Side-chain swaps in a minibinder against a bacterial UspA domain-containing protein

The starting design, a 63-residue minibinder, sat with its first strand paired along a strand of the target, a bacterial UspA domain-containing protein.

Target sequence: MKKVLIAVDDTKGTRKAFDMCTKACLCIEPESISLVYVEKLEGRSLMDDQLLSVSEMKTLKEALEGTEYQEALDKKAQAIVEYYKKLLEDSGLTSVKTIIRRGHPAEEILAAAKEEGSDLIIVGSRGSRMSHLFMGSVSREVANTADIPVMIVK

Starting design: GPFYLYSEKNIVYFVWPPGKSEGSREALRRLAAMLQREDPDAVVVIGETEDEALAKARRILHQ

The two are predicted to dock like this:
Amino acid sequence: MKKVLIAVDDTKGTRKAFDMCTKACLCIEPESISLVYVEKLEGRSLMDDQLLSVSEMKTLKEALEGTEYQEALDKKAQAIVEYYKKLLEDSGLTSVKTIIRRGHPAEEILAAAKEEGSDLIIVGSRGSRMSHLFMGSVSREVANTADIPVMIVK
Amino acid sequence: GPFYLYSEKNIVYFVWPPGKSEGSREALRRLAAMLQREDPDAVVVIGETEDEALAKARRILHQ
Repeated sequence: MKKVLIAVDDTKGTRKAFDMCTKACLCIEPESISLVYVEKLEGRSLMDDQLLSVSEMKTLKEALEGTEYQEALDKKAQAIVEYYKKLLEDSGLTSVKTIIRRGHPAEEILAAAKEEGSDLIIVGSRGSRMSHLFMGSVSREVANTADIPVMIVK
Repeated sequence: GPFYLYSEKNIVYFVWPPGKSEGSREALRRLAAMLQREDPDAVVVIGETEDEALAKARRILHQ
């Protein structure tokens, strides 16, 4: 395993769960680590089933760019990936790349893994459960769809 | 049923689809063994499907 992709989210995980990701990377000594955060896409495609004129495309692009809402999402995403990158770097890992995507989390994680040529996907599972083993919907979809190994950490 | 999980332990599931090369599966087994040595209290399981991996984890934690 040479290329590891770690998908992170904005929920609080335990330090123990991320320590396991760090231990895995220290054991593997991969050539690269890709930290991926996916900003959820809230709408349908802007280019839904029609061709837009040049003027219409410019208007839509201007309406989306620079909004305070989008800027806040981007700042949050950047803070999240930098936090986890620092945890990995403080452990002596190098070659940590950060990737921010927008869309459906499982689809974007799988796409990023393919684009990066990843040999392993590491995903966290949301929440703790007291009554049953639980695997979040994102980690479940990734594990069921991926054509490479998936490591799921709780 | 009354099956439940509460754990302060790390739980690690590896899912490896069938039909991959034997070398790739061996690398995964080595990683799982290394993680188990690094954290003896962790639950580390491998399955070819999610359901298989969860069943193995449930058996370990049910002890």

Binder Ile11, Tyr13 and Val15 made backbone hydrogen bonds to target Lys154, Ile152 and Val150. The binder's first helix covered a largely nonpolar patch around target Met20, Ala24 and Ile28, while its second reached target Met135 and Arg140. All structures and binding effects here were computed, not measured. Each variant was built on and compared with the baseline, the best design up to that point.

L35E sent computed binding far down. Binder Leu35 had rested against target Met20, Lys23, Ala24 and Met151, whereas the glutamate variant could not be placed reliably. Burying a charge in that patch was probably costly.

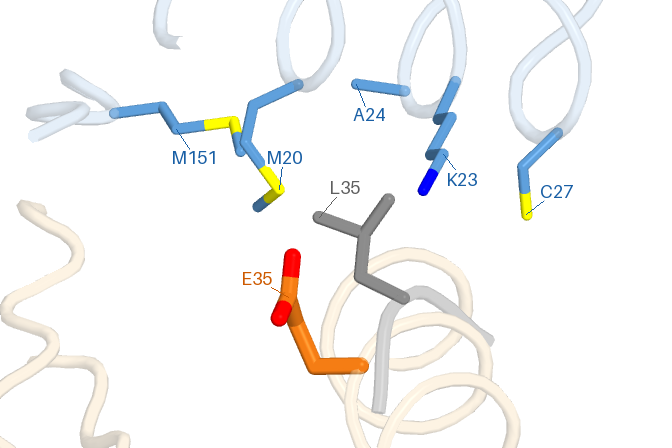
L35E beside target Met20, Lys23, Ala24 and Met151, with the old side chain gray, the new one orange and target residues blue. In every panel, a dashed line is a polar contact in that particular model; the discussion ignores those that don't recur across predictions.

With V12M, computed binding went down. Binder Val12 had touched target Met20 and Met151. The longer methionine may not have fitted, though the variant's placement was too uncertain to tell.

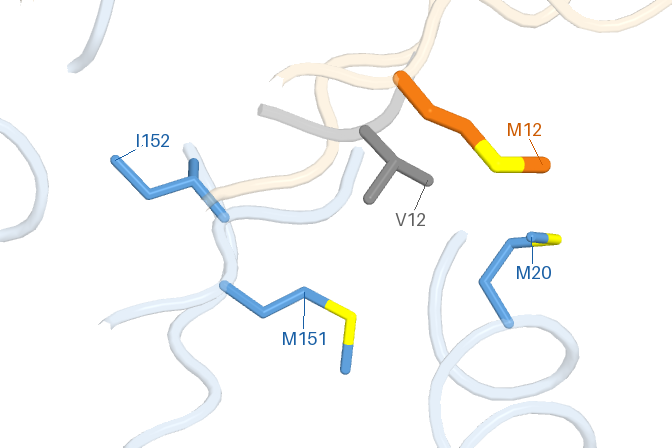
V12M near target Met20, Met151 and Ile152.

E50A raised computed binding greatly and became the baseline. Binder Glu50 had formed a salt bridge with target Arg140. Alanine gave that up but stayed against target Met135 and Arg140, and its backbone gained a hydrogen bond to target Asn144. A smaller side chain may have let the helix settle better, outweighing the lost charge pair.

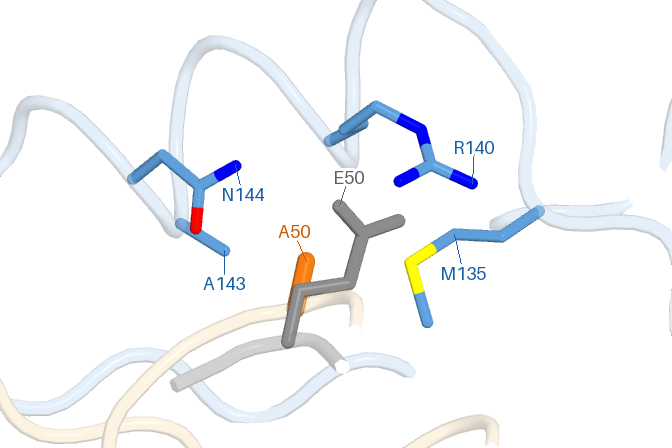
E50A with target Met135, Arg140 and Asn144.

Pairing E8P with I11D drove computed binding sharply down. Binder Pro8 lost the backbone hydrogen bond to target Lys16, while binder Asp11 kept the strand pairing with target Lys154. Either proline's rigidity or the loss of isoleucine's nonpolar bulk could have been responsible.

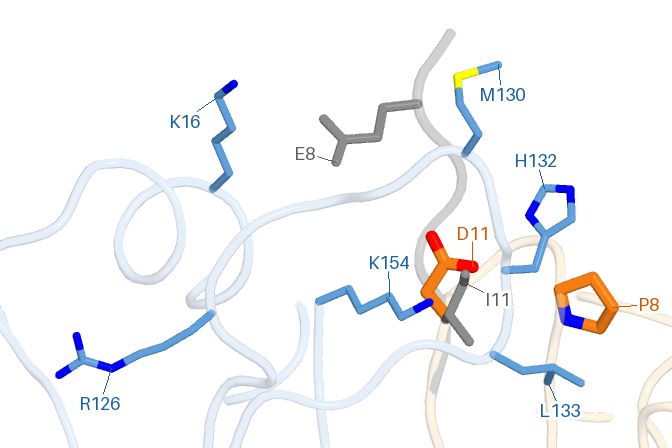
E8P and I11D among target Lys16, Leu133 and Lys154.

F3K with Y13L brought computed binding up, and both swaps joined the baseline. Binder position 3 had no lasting target contact in either form. Binder Leu13 kept the backbone bond to target Ile152 but lost tyrosine's side-chain contacts, while binder Ile11, Leu54 and Gln63 gained contacts at target Leu133 or Met135. That loop may have fitted better, but neither swap could be credited alone.

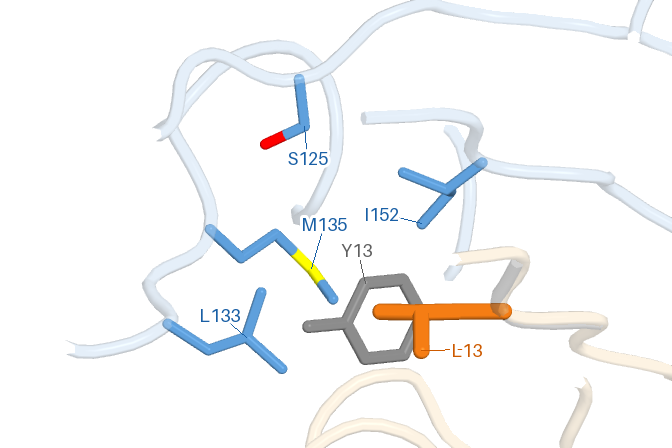
Y13L near target Leu133, Met135 and Ile152.

After V15L and L31F, computed binding fell steeply. Binder Leu15 retained valine's contacts with target Ala143 and Val150, and binder Phe31 added target Cys27. Elsewhere, contacts with target Asp147, Pro149 and Arg140 were lost, suggesting that the combined bulk disturbed the fit.

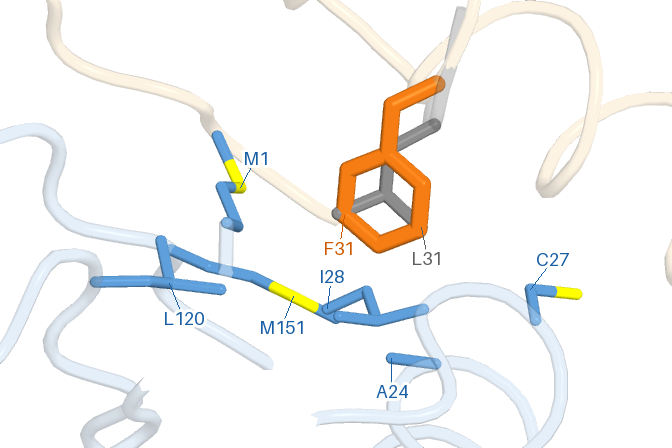
L31F among target Met1, Ala24, Cys27 and Ile28.

I11D combined with the reversal L13Y took computed binding far down. The binder shifted, and both positions lost their backbone bonds, to target Lys154 and Ile152 respectively. Binder Asp11 also lacked isoleucine's contact with target Leu133. Its presence in two large losses made it suspect, although it was not tested alone.

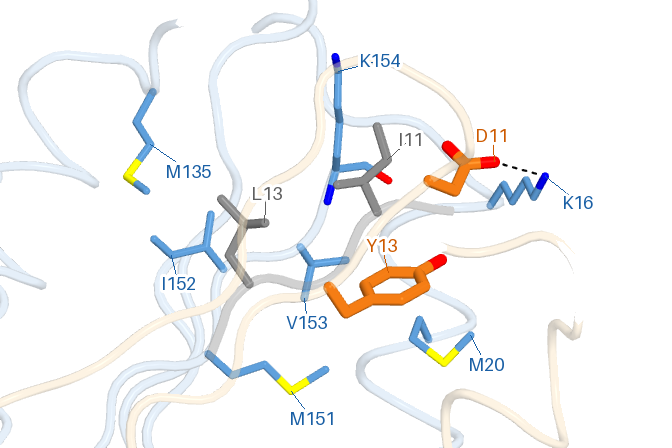
I11D and L13Y alongside target Met151, Ile152 and Lys154.

L35R and R58E together lowered computed binding greatly. Of leucine's four target partners, binder Arg35 kept only Met20. Binder Glu58 merely grazed target Leu133, whose backbone the original arginine had hydrogen-bonded. Both helices thus appeared to lose support.

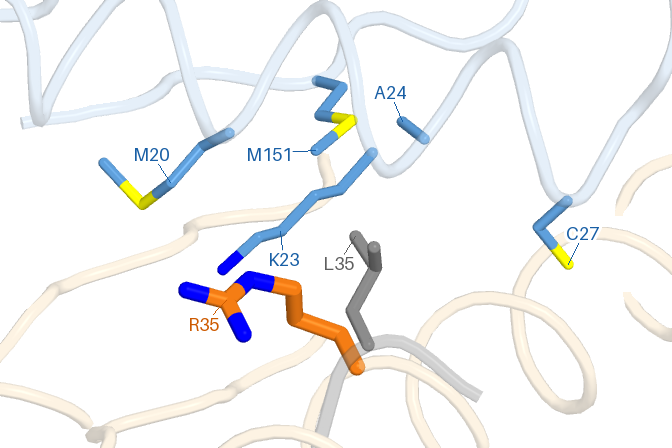
L35R with target Met20, Lys23, Ala24 and Met151.

For P17Y with A57I, computed binding went down. Binder Pro17 had lain against target Asp147 and Ile148, and tyrosine traded this for a hydrogen bond to the backbone of target Ala146. Binder Ile57 lost alanine's faint touch on target Leu133. The new bond may have been poor compensation for proline's fit.

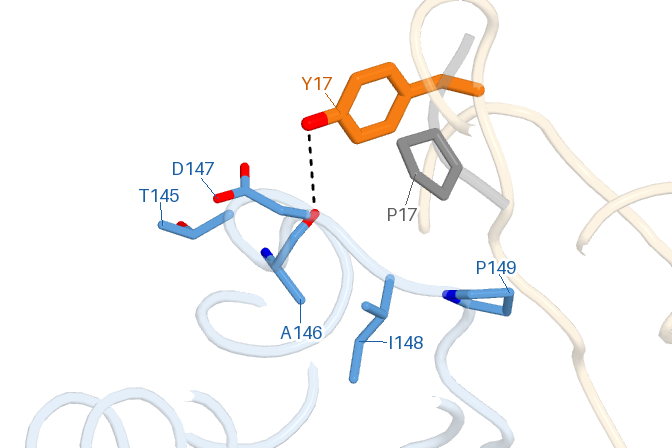
P17Y beside target Ala146, Asp147 and Ile148.

A50T left computed binding about level, so alanine stayed. Binder Thr50 hydrogen-bonded to target Arg140 and Asn144, but binder Gln63 let go of target Leu133. A small polar residue seemed acceptable here without offering a net gain.

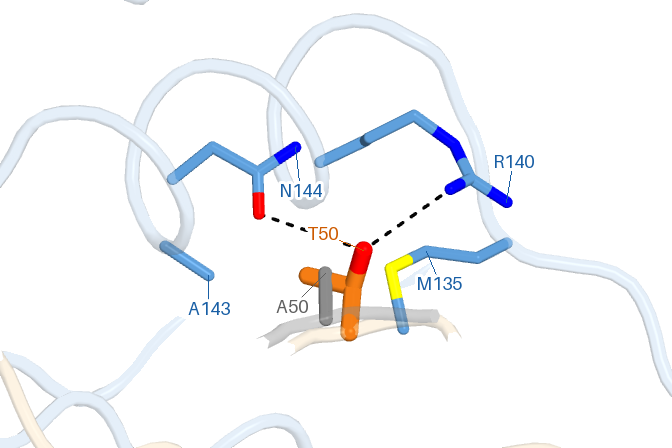
A50T near target Met135, Arg140 and Asn144.

E8K made little difference to computed binding and was not kept. Binder Lys8 only brushed target Lys16, where glutamate had made a backbone hydrogen bond. Neither that bond nor the charge appeared essential.

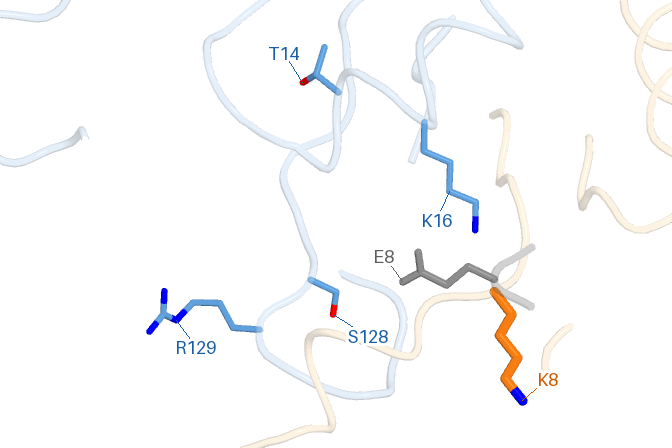
E8K with target Thr14, Lys16 and Arg129.

With L13F, computed binding held steady, and leucine remained. Binder Phe13 preserved the backbone bond and added contacts with target Leu133, Met135, Ile152 and Lys154. The contacts did not explain why this brought no benefit.

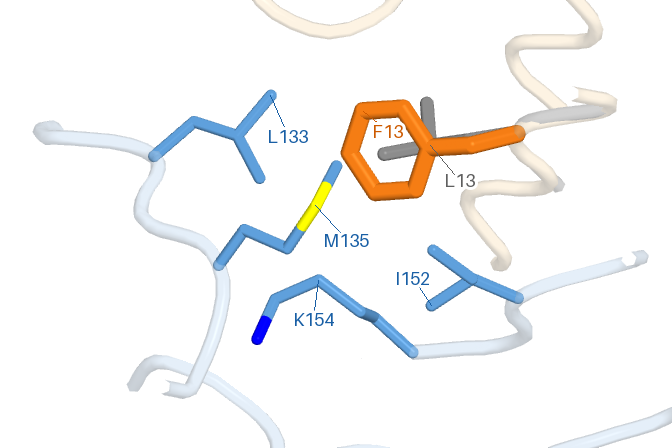
L13F among target Leu133, Met135, Ile152 and Lys154.

Y6Q plus V12R pushed computed binding far down. Binder position 6 moved from the fringe of target Arg129 to target His132. Binder Arg12 kept valine's partners and bonded to the backbone of target Met20, but binder Leu31 and Leu35 lost contacts on that target helix. The long, charged side chain plausibly crowded the nonpolar patch.

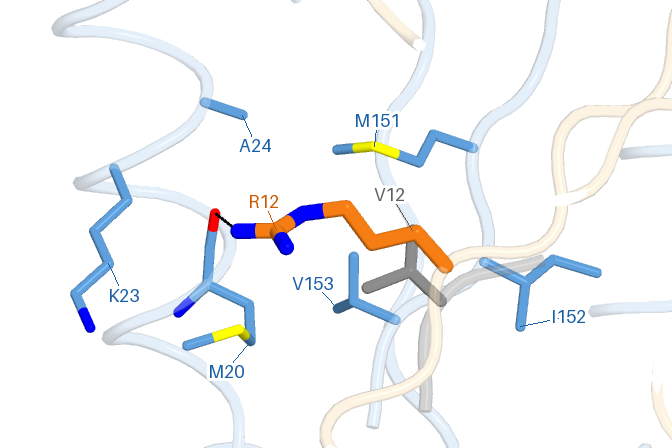
V12R beside target Met20, Lys23, Ala24 and Met151.

Y6R with L54A left computed binding essentially unchanged, and neither was retained. Binder Arg6 had no stable target partner, and binder Ala54 gave up most of leucine's contact with target Leu133 and Met135. New contacts from binder Ile11, Leu13 and Leu61 to the same loop may have compensated.

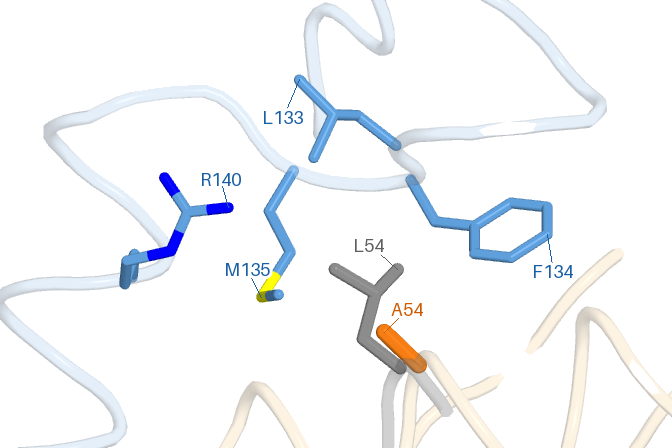
L54A near target Leu133, Phe134 and Met135.

K20V moved computed binding up and entered the baseline. Binder Lys20 had touched target Asp147 and bonded to its backbone. Valine instead leaned on target Pro149, and binder Leu28 regained target Met1. A compact nonpolar group probably suited the proline ring, with less flexibility to lose than lysine.

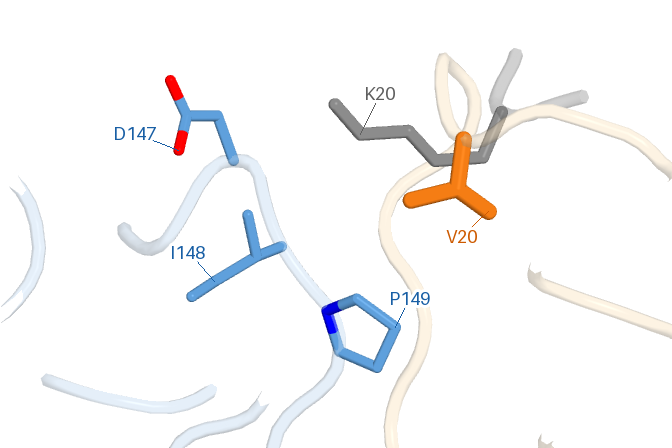
K20V with target Asp147, Ile148 and Pro149.

V15N and L54K caused a large drop in computed binding. Binder Asn15 kept the strand pairing but replaced nonpolar contact with target Ala143 by a hydrogen bond. Binder Lys54 lost target Leu133 and brought positive charge close to target Arg140. Both buried polarity and repulsion could have contributed.

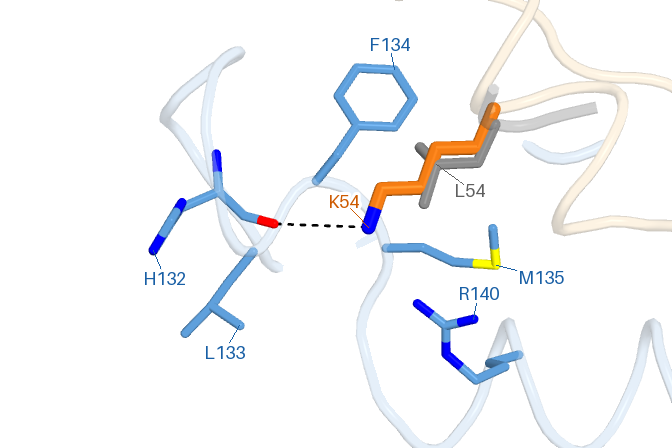
L54K beside target Leu133, Met135 and Arg140.

L31F on its own brought computed binding down. Binder Phe31 kept target Met1, Ala24 and Ile28 and added Met151, but binder Val20 lost target Pro149 and binder Leu35 lost target Lys23. As in the earlier pair containing this swap, the ring seemed to gain contact at other residues' expense.

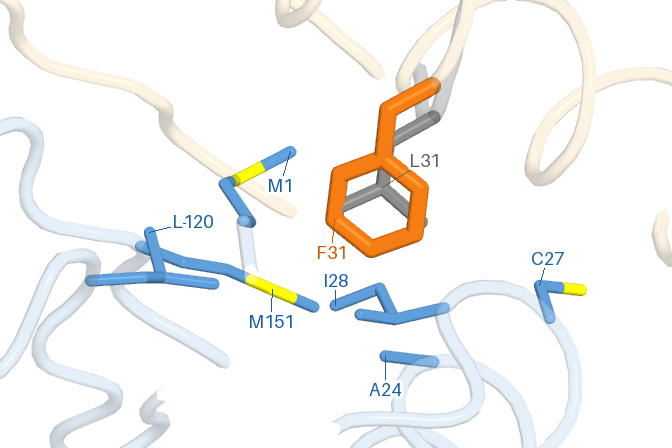
L31F among target Met1, Ala24, Ile28 and Met151.

The best design overall carried F3K, Y13L, K20V and E50A. Its computed binding was far above that of the start, and its interface was predicted with confidence.

Final design: GPKYLYSEKNIVLFVWPPGVSEGSREALRRLAAMLQREDPDAVVVIGETADEALAKARRILHQ

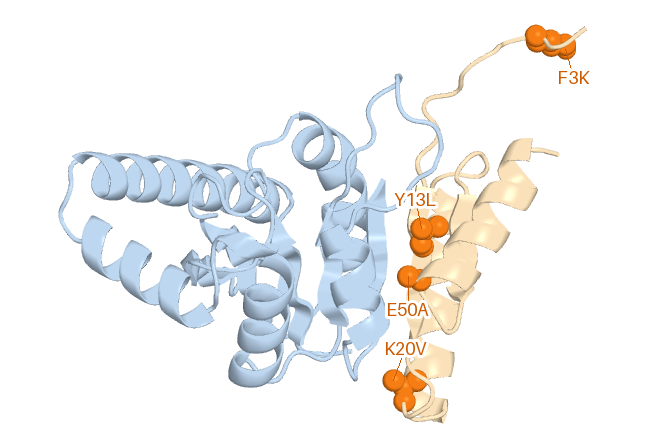
The whole final complex, with the target pale blue, the binder pale orange and the side chains changed by F3K, Y13L, K20V and E50A as orange spheres.

The predictions favored a binder strand paired through positions 11, 13 and 15 with target Lys154, Ile152 and Val150. Nonpolar side chains suited this strand: isoleucine at 11, valine at 12 and 15, and leucine or phenylalanine at 13. Binder leucines at 31 and 35 suited the patch around target Ala24, and valine at binder position 20 suited target Pro149. On the binder's second helix, position 50 did best with a small, uncharged residue, while in the final design binder Asp51 paired with target Arg140 and binder Arg58 held target Leu133.

The predictions disfavored glutamate at binder positions 35 and 50 and extra bulk at 12 and 31. Less certainly, since these swaps came only in pairs, they also argued against aspartate at 11, arginine at 35, replacing valine at 15, and lysine at 54, close to target Arg140.